The face of the target that the binder covers is mostly one helical stretch near the end of the domain, greasy in places and lined with polar side chains in others, flanked by the edges of a few strands. The target is the cyclic nucleotide-binding domain-containing protein from Chloroflexota, and domains of this family typically sense small cyclic nucleotides such as cAMP. The binder is a nanobody, a single antibody domain that reaches its target mainly through three loops, CDR1, CDR2 and CDR3. Everything said here about structure and binding comes from computation; none of it has been measured at the bench.

Target sequence: MAASPKFRQRYGKSQVIFEEGSIGSEMYLIHSGRVLLSVRRNETEQTPLVVLNPGDFFGEMALVDDSPRSTTAAAVEDDTELIVIDRPRFLFMVRQQPEFALSLMHTLCQRLRDMDKRLSPDGASS
Starting binder sequence: EVQLVESGGGLVQAGGSLRLSCVASGISIGFLILAWYRQPPGNERDWVATIISDRTYYADSVKGRFTVSRDNAKNTLYLQMNSLEPEDTATYYCWDLLLDIWGQGTLVTVSS

Modelled complex:
């Protein structure tokens, strides 16, 4: 049997990976399935922000700056599989392959542009 | 147990093309962050190319000539090598960044 490295996690539909405001230090890379990021709208409702696909990462803010989780992350479908990357592993990966950091930055840039669109409904033209 | 096995090496004339394969077993290739390295005879291993998700990165010496890709259904990473030069002669290895696992290597010899 293949080793089950501690960096692999599997989630079922609607299962919460972490909650807004909680403390964590790991980031996640989506291998398969999809993840919904949402924020608390009020005491009983969540506002969806984005659905992330395989190859996308999330949770990086807590890894980078030690802030509490800024969103709730939940699996959209069964058999959602994640790669877990803690800070020591992240630093090792960047040292070995600086291109990993470029990949992270490309994703962050895309998200910043998408946020601009949400704040300015016709901002896609900008 | 996770293993990487390279194949597709051989003798080729300068200007020719060759495609290398790296088959993963024991894990889906999508869990891996894969790179190609090469070791010229008597020298250190040099980085060639890396694929992270859908993004690819290349050493300057191979950019425009080599293409890395993967096929999740076959659990295989590929390196397409075009316009080969004698300086490309090396044993080529696939490597996984997350697990720090190497394949056994496949020899590519480019004759002038």
């Amino acid at each position: 049997m293949a080793a089950s490295p501690k960096f692999r996690q599997r989630y079922g539909k609607s299962q919460v990976i972490f909650e807004e405001g909680s403390i964590g230090s790991e980031m996640y890379l989506i291998h398969s399935g999809r993840v919904l990021l949402s924020v608390r709208r009020n005491e009983t409702e969540q506002t969806p922000l984005v659905v992330l696909n395989p190859g996308d990462f999330f949770g990086e803010m807590a890894l980078v700056d030690d802030s509490p989780r800024s969103t709730t992350a939940a699996a959209v479908e069964d058999d959602t599989e994640l790669i877990v990357i803690d800070r020591p592993r992240f630093l090792f990966m960047v040292r070995q392959q600086p291109e990993f950091a470029l990949s992270l930055m490309h994703t962050l840039c895309q998200r910043l542009r998408d946020m601009d669109k949400r704040l300015s409904p016709d901002g896609a033209s900008s | 147990e996770v293993q990487l096995v390279e194949s597709g090496g051989g003798l080729v004339q300068a200007g020719g093309s060759l495609r290398l394969s790296c088959v993963a077993s024991g894990i889906s290739i999508g869990f891996l962050i894969l790179a190609w390295y090469r070791q010229p005879p008597g020298n250190e291993r040099d980085w060639v190319a890396t694929i992270i998700s859908d993004r690819t990165y290349y050493a300057d010496s191979v950019k425009g000539r080599f293409t890395v890709s993967r096929d999740n259904a076959k659990n295989t990473l590929y390196l397409q090598m075009n316009s080969l030069e004698p300086e490309d002669t090396a044993t080529y290895y696939c490597w996984d960044l997350l697990l720090d696992i190497w394949g056994q290597g496949t020899l590519v010899t480019v004759s002038s």

Residues are numbered sequentially along each chain as shown. In the starting model, the binder's CDR3 residues Trp95 and Leu97 lie over the target's Gln96 and Gln97, with Leu97 also touching Met93. CDR2 covers the helix further along: Ile52 meets Phe100 and Ser103, and Tyr57 meets Glu99, Leu102 and Ser103. CDR1 lies by the strands, near Arg8 and His31. Each trial alters the template, meaning the best design so far, and a variant becomes the new template only if it is predicted to bind better.

Trial 1 makes two replacements, Ile52→Trp in CDR2 and Leu98→Ile in CDR3. The predicted binding call for the pair against the target is a loss, and the template stands. In the template, Ile52 packs against the target's Phe100 and Ser103, while Leu98 touches Ile83 and Met93 and its backbone hydrogen-bonds to Arg89. The variant's placement is uncertain, so its contacts cannot be read. Tryptophan's bulk may be too much for the space Ile52 fills, but the two replacements are not separated.

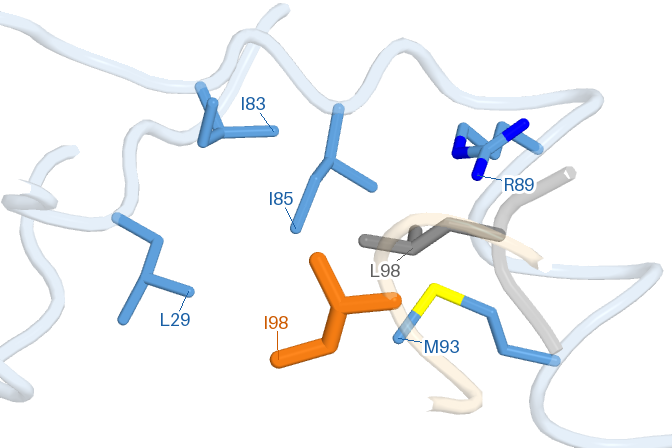
Leu98→Ile in the binder, old side chain gray and new one orange, with the target's Ile83, Ile85, Arg89 and Met93 among the residues in blue. Each close-up shows one of several predicted models, with close polar atoms joined by dashes; a bond that most other predictions lack is treated as absent in the text.

Trial 2 pairs Ser28→Thr in CDR1 with Leu97→Lys in CDR3. Introducing both into the binder is predicted to decrease its affinity for the target by a large margin, so the template is kept. Ser28 only grazes the target's His31, whereas Leu97 is buried against Met93, Gln96 and Gln97. The likelier culprit is Lys97, which puts a charge where a greasy side chain sat, though no reliable pose shows where it goes.

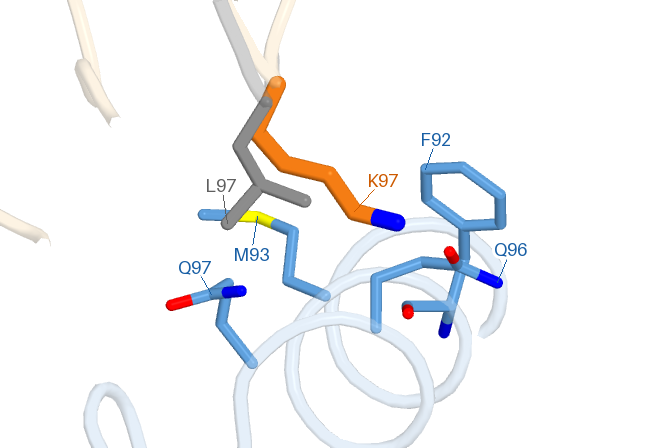
Leu97→Lys, laid onto the earlier design's pose, near the target's Phe92, Met93, Gln96 and Gln97.

Trial 3 makes a single replacement in CDR2, Thr50→Trp. Introducing it will, by prediction, lower binding to the target, and the template carries on. Thr50 is small and polar; it both hydrogen-bonds to and packs against the target's Gln97. Tryptophan is far larger and probably cannot fit the same spot, an inference only, since the model does not settle on a pose.

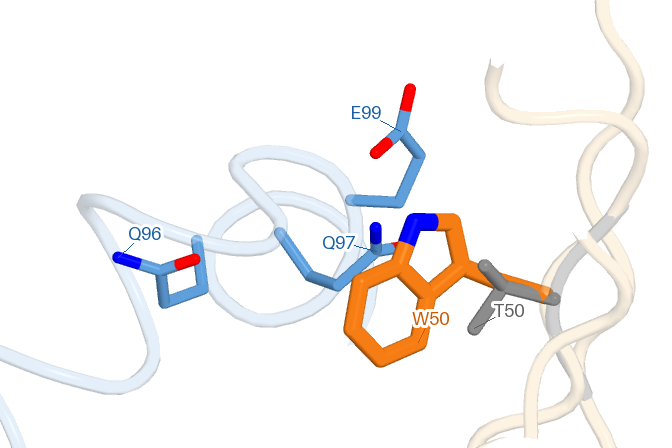
Thr50→Trp, laid onto the earlier design's pose, near the target's Gln96, Gln97 and Glu99.

Trial 4 combines Phe31→Met in CDR1 with Tyr57→Leu in CDR2. The computed binding call for this pair is a loss, and the template is unchanged. Phe31 lies against the target's Arg8, His31, Glu81 and Ile83, and its backbone hydrogen-bonds to His31. Tyr57 packs on Glu99, Leu102 and Ser103, and its side chain hydrogen-bonds to the backbone of Ser103. Leucine cannot make that hydrogen bond, which may explain part of the loss; the share owed to Met31 is unknown.

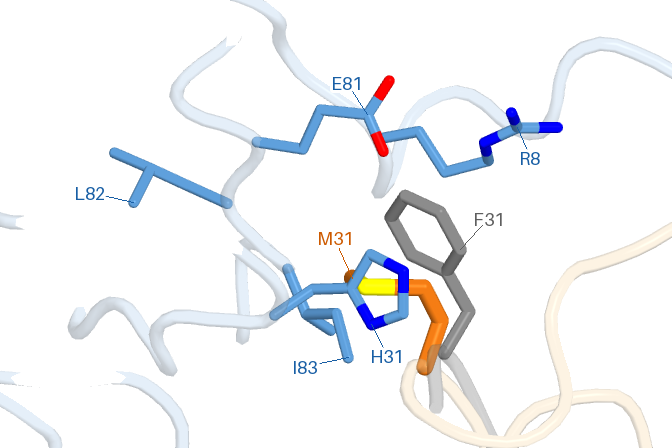
Phe31→Met, laid onto the earlier design's pose, with the target's Arg8, His31, Glu81 and Ile83 among the residues drawn.

Trial 5 tests Ile29→Leu alone, in CDR1. Introducing it into the binder leaves its predicted affinity for the target about unchanged, and the template is retained. Neither side chain has a steady contact with the target, which fits the flat result. Small shifts appear elsewhere: the backbone of Leu97 gains a hydrogen bond to Arg89, while Arg55 loses one to Thr107 and Leu99 leaves Phe7.

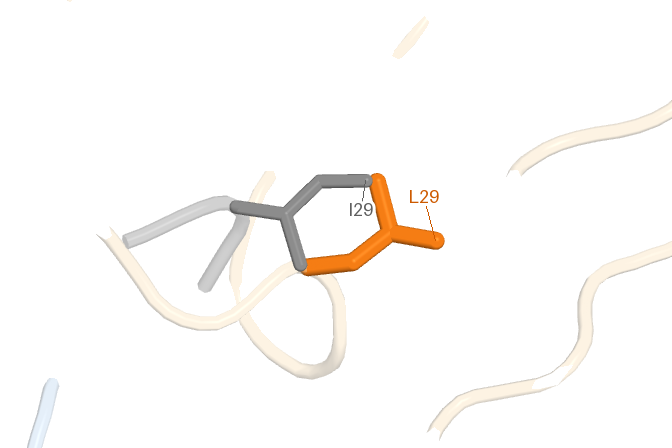
Ile29→Leu in the binder, with no target residue close enough to be drawn.

Trial 6 joins Ile33→Tyr in CDR1 to Leu97→Glu in CDR3. Introducing the two together will, the model expects, lower binding to the target, so neither is carried forward. Ile33 packs on the target's Phe100, and Leu97 on Met93, Gln96 and Gln97. Glutamate brings a negative charge to Leu97's partly greasy contact, a plausible reason for the loss. Without a dependable pose, the effect of Tyr33 stays open.

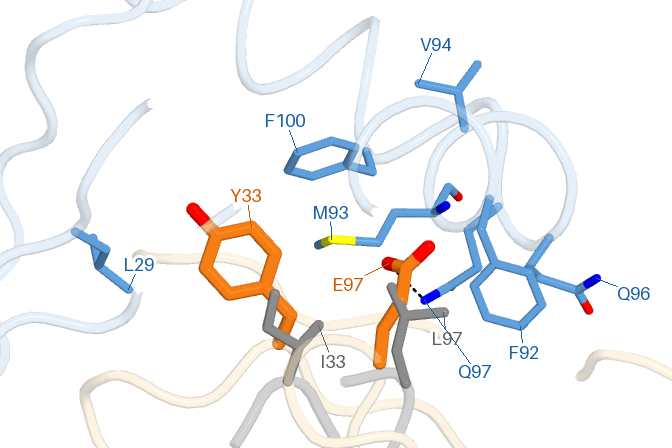
Leu97→Glu and Ile33→Tyr, with the target's Met93, Gln96, Gln97 and Phe100 among the residues drawn.

Trial 7 changes two neighbours in CDR2, Thr50→Gln and Ile52→Arg. The modelled binding call for the double replacement is a loss, and the template holds. Thr50 bonds to and packs on the target's Gln97, while Ile52 covers Phe100 and Ser103. Arginine would set a charged, flexible side chain against the aromatic Phe100 in place of a compact greasy one, probably a poor exchange. Gln50 is polar, like threonine, but longer, and its own effect cannot be separated.

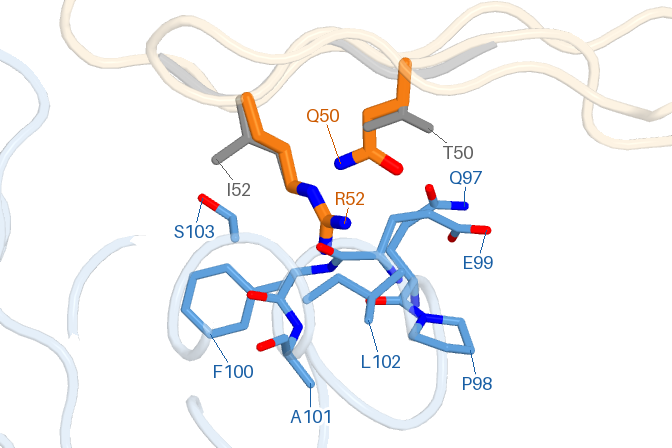
Ile52→Arg and Thr50→Gln, laid onto the earlier design's pose, with the target's Gln97, Phe100 and Ser103 among the residues drawn.

Trial 8 returns to CDR3 with one replacement, Leu97→Phe. Introducing it into the binder is predicted to decrease its affinity for the target, and the template survives. Phenylalanine is as greasy as leucine, so lost greasiness cannot be the reason. Its larger, flat ring may not fit against Met93, Gln96 and Gln97 as leucine does, but the new contacts are not resolved.

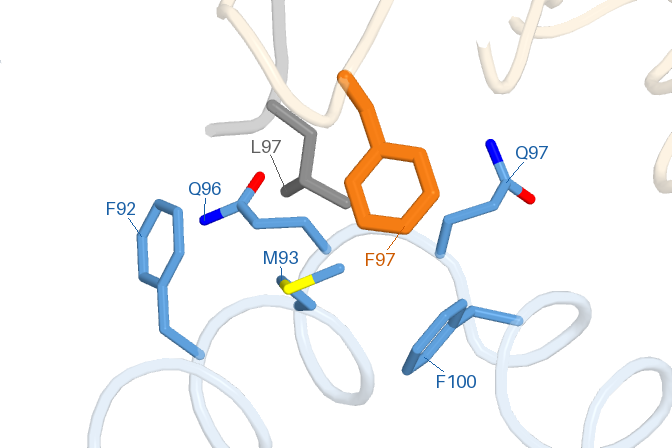
Leu97→Phe, with the target's Phe92, Met93, Gln96, Gln97 and Phe100 drawn.

Trial 9 brings Ile27→Val in CDR1 together with Leu97→Trp in CDR3. Introducing this pair will, on the computed evidence, lower binding to the target, and the template does not change. Ile27 packs on the target's Arg8, and valine is only slightly smaller. Trp97 is the bigger change and, like phenylalanine there, may be too bulky. That remains a guess, because the two are tested together and the pose is unclear.

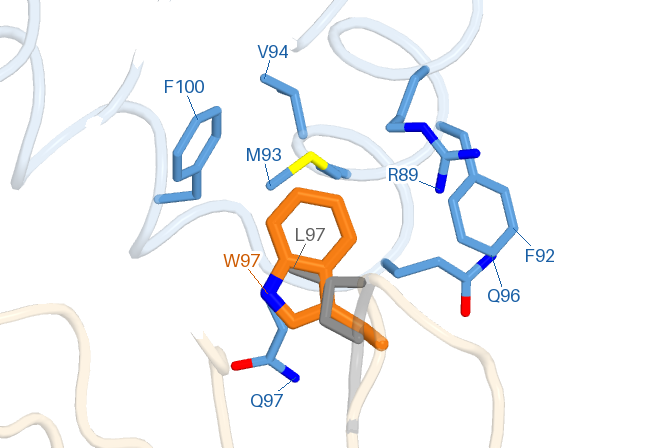
Leu97→Trp, laid onto the earlier design's pose, with the target's Arg89, Met93, Gln96 and Gln97 among the residues drawn.

Trial 10 tests Tyr57→Ile by itself in CDR2. The predicted binding call for this replacement is a loss, leaving the template in place. Tyr57 spans the target's Glu99, Leu102 and Ser103 and hydrogen-bonds to the backbone of Ser103. Isoleucine has neither the ring nor the hydroxyl, so it probably gives up that bond and some of the packing. Here the loss belongs to position 57 alone.

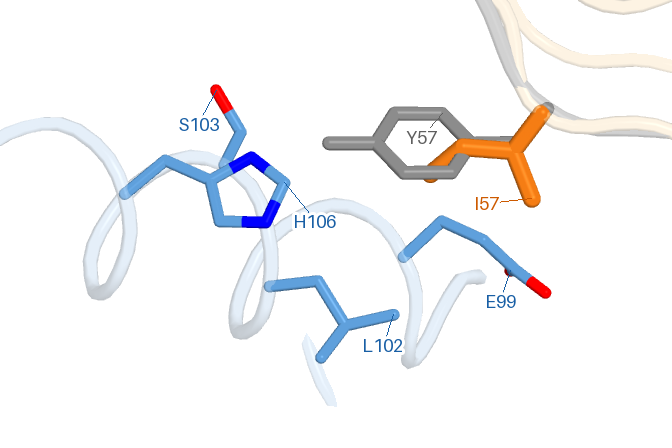
Tyr57→Ile, laid onto the earlier design's pose, near the target's Glu99, Leu102, Ser103 and His106.

Trial 11 replaces one small polar residue in CDR2, Ser53→Leu. Introducing it into the binder leaves its predicted affinity for the target roughly unchanged, and the template remains. Both serine and leucine pack on the target's Gly55. Trp47 picks up a contact with Gln97 as Tyr57 drops one with Leu102. The extra greasy bulk seems to find little new to hold.

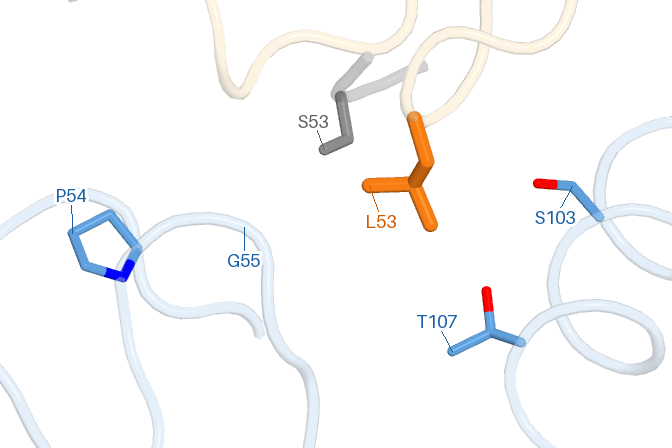
Ser53→Leu, near the target's Pro54, Gly55, Ser103 and Thr107.

Trial 12 makes two CDR1 replacements, Ile27→Ser and Ile29→Leu. Introducing them together will, by prediction, raise binding to the target, and this variant becomes the template. Ile27 packs on the target's Arg8; Ser27 hydrogen-bonds to it instead, a sensible match for a charged partner. Tyr37 also gains a side-chain hydrogen bond to the backbone of Gln96, although Phe31 gives up its packing on Arg8, Glu81 and Ile83. Leu29 alone made little difference in trial 5, so the gain leans toward Ser27 or the combination.

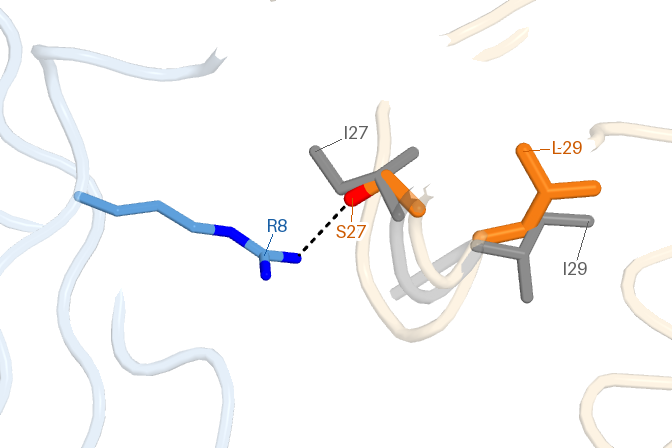
Ile29→Leu and Ile27→Ser, with the target's Arg8 drawn.

Trial 13 changes two CDR3 residues in the new template, Trp95→Phe and Leu98→Ile. The computed binding call for the pair is a gain, and both are carried forward. Phe95 still packs on the target's Gln96. Ile98 keeps its backbone hydrogen bond to Arg89 but now packs on Ile83, where Leu98 touched Ile85 and Met93. Nearby, Tyr37 bonds to the side chain of Gln96, Leu97 packs on Gln96, and the backbone of Leu29 bonds to His31. A smaller aromatic ring at 95 may let the loop settle more closely, but credit cannot be divided between the two.

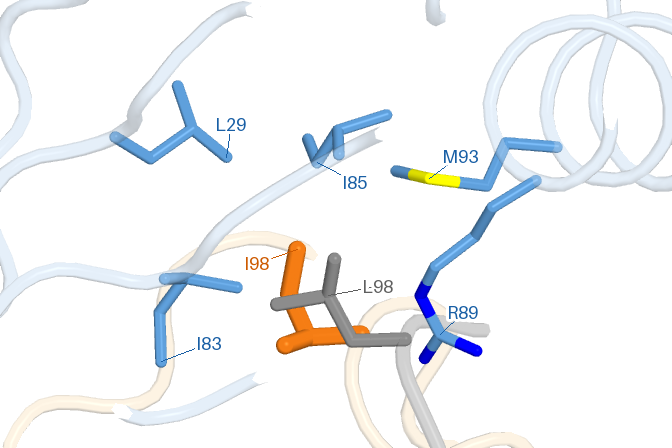
Leu98→Ile, with the target's Leu29, Ile83, Ile85, Arg89 and Met93 drawn.

Trial 14 pairs Tyr57→Arg in CDR2 with Asp100→Ile in CDR3. Introducing both into the binder is predicted to decrease its affinity for the target sharply, and the template is unaltered. Tyr57 packs on the target's Glu99 and Leu102, and Asp100 on Phe92. Arg57 might have been expected to pair with the negative Glu99, but any such attraction evidently does not rescue the variant. With no trustworthy pose, the blame cannot be divided.

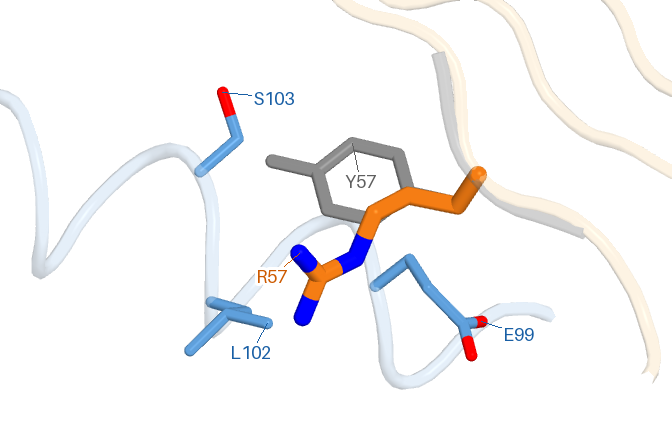
Tyr57→Arg, laid onto the earlier design's pose, near the target's Glu99, Leu102 and Ser103.

Trial 15 alters Leu29→Val in CDR1 and Arg55→Tyr in CDR2. Introducing this pair will, the prediction says, lower binding to the target, so the template persists. The backbone of Leu29 loses its hydrogen bond to the target's His31, and Tyr55 does not keep the packing that Arg55 has on His106. Losing both contacts probably accounts for the result, in unknown proportions.

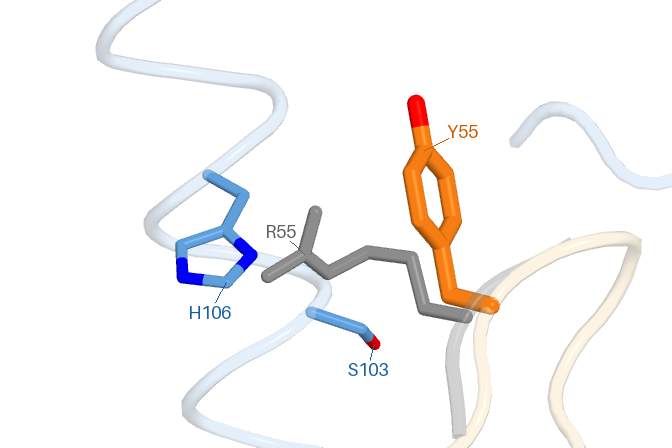
Arg55→Tyr, near the target's Ser103 and His106.

Trial 16 makes one replacement in CDR3, Asp100→Pro. The modelled binding call is a gain, and Pro100 joins the template. Both residues pack on the target's Phe92, and Leu99 even loses its contact with Phe7, so the contact list does not explain the improvement. One possible reason is that uncharged proline suits the aromatic Phe92 better than charged aspartate does.

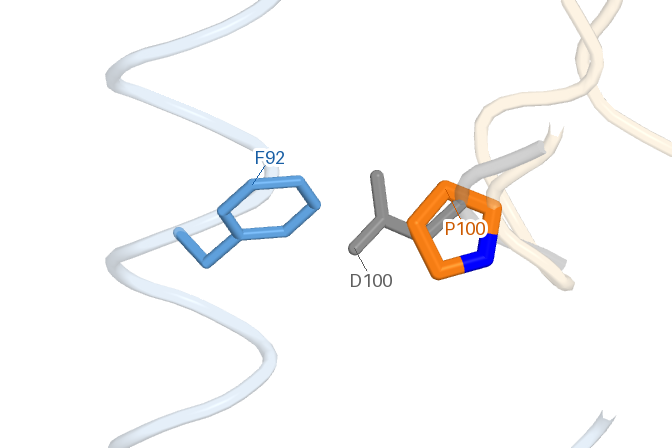
Asp100→Pro, with the target's Phe92 drawn.

Trial 17 combines Thr50→Asn in CDR2 with Leu97→Ile in CDR3. Introducing the two into the binder is predicted to decrease its affinity for the target severely, and the template stays put. Asn50 keeps the hydrogen bond to the target's Gln97 but not the packing; Ile97 still meets Met93 and Gln97 but leaves Gln96. Tyr37 and Phe95 also lose Gln96, and Leu32 loses Leu29. New backbone bonds from Ser28 and Phe31 to His31 do not make up for this. The loosened hold on Gln96 is a likely contributor.

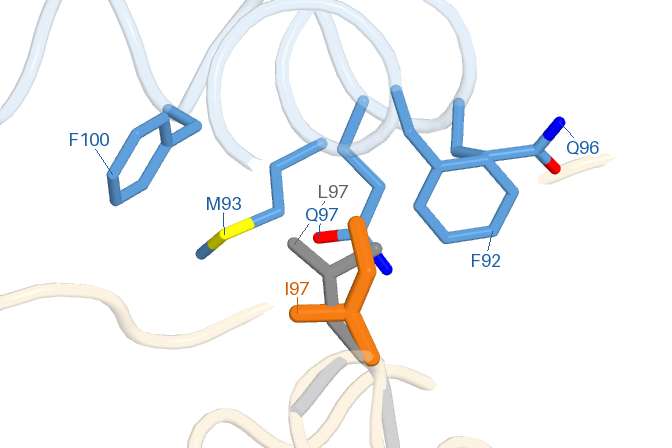
Leu97→Ile, with the target's Phe92, Met93, Gln96, Gln97 and Phe100 drawn.

Trial 18 tests Leu34→Met in CDR1 with Asp54→Arg in CDR2. Introducing the pair will, as computed, leave binding to the target about intact, and the template is not replaced. None of the four side chains, old or new, has a steady contact with the target. Even the reversal of charge at 54 therefore has little nearby to act on.

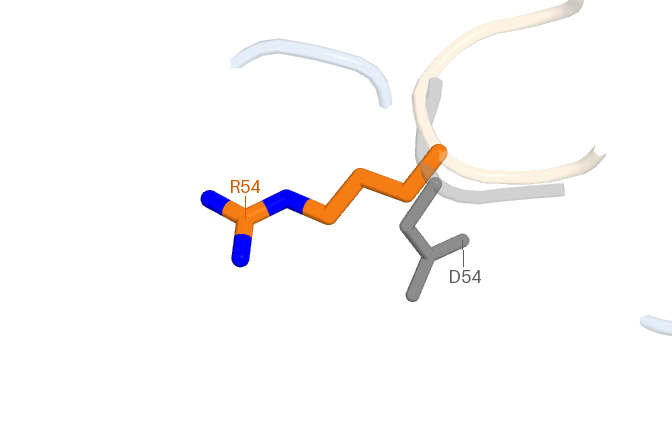
Asp54→Arg in the binder, with no target residue close enough to be drawn.

Trial 19 keeps the same Asp54→Arg replacement but pairs it with Ala35→Thr in CDR1. The predicted binding call is a loss, and the template stands. Ala35 just brushes the target's Gln97, while Thr35 bonds to it and packs on it. Thr50, however, loses its packing on that same residue. The new contact may come at the expense of a better one. Arg54 is tolerated in trial 18, so suspicion falls on Thr35, though it is never tested alone.

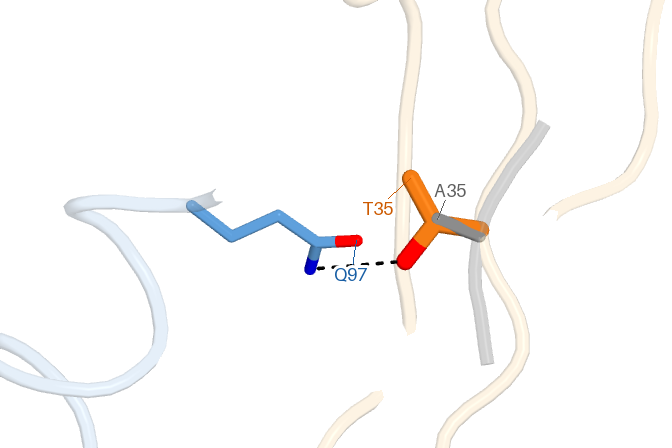
Ala35→Thr, near the target's Gln97.

The best design is therefore the template from trial 16. It differs from the start by Ile27→Ser, Ile29→Leu, Trp95→Phe, Leu98→Ile and Asp100→Pro, and it is predicted to bind far better than the start, with moderate confidence in its modelled interface.

Final binder sequence: EVQLVESGGGLVQAGGSLRLSCVASGSSLGFLILAWYRQPPGNERDWVATIISDRTYYADSVKGRFTVSRDNAKNTLYLQMNSLEPEDTATYYCFDLILPIWGQGTLVTVSS

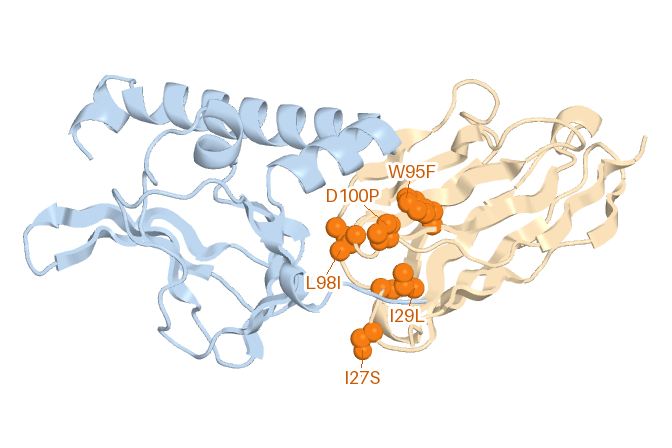
The whole final complex, target in pale blue and binder in pale orange, with the side chains that differ from the start shown as orange spheres.

What this target wants, as far as the predictions go, is a close fit over its helix. Position 97 is the strictest: leucine is favored over the target's Met93, Gln96 and Gln97, and every variant carrying lysine, glutamate, phenylalanine, tryptophan or isoleucine there is predicted to be worse, with phenylalanine failing alone. Position 57 favors tyrosine beside Glu99, Leu102 and Ser103; isoleucine fails alone, and leucine and arginine fail in pairs. Position 50 favors threonine, small and polar, against Gln97. Tryptophan fails there alone, while glutamine and asparagine are tested only in losing pairs. At 52, isoleucine suits Phe100 and Ser103, with weaker evidence against tryptophan and arginine.

Other positions reward adjustment. Serine at 27, facing Arg8, and proline at 100, against Phe92, both appear in improved designs, but only proline is isolated. Phenylalanine at 95 and isoleucine at 98 help as a pair; isoleucine at 98 also appears in a losing pair, so its value may depend on its surroundings. Arginine at 55 is worth keeping near His106, though its one replacement was not tested alone. Positions 53 and 54 offer little: leucine at 53 changes almost nothing, and arginine at 54 is tolerated in one pair.

The predictions favor keeping the well-packed residues at 50, 52, 57 and 97, avoiding bulk or charge at 97, and looking for gains around the edges of the interface. They also warn that an added contact, as at position 35, need not mean better binding.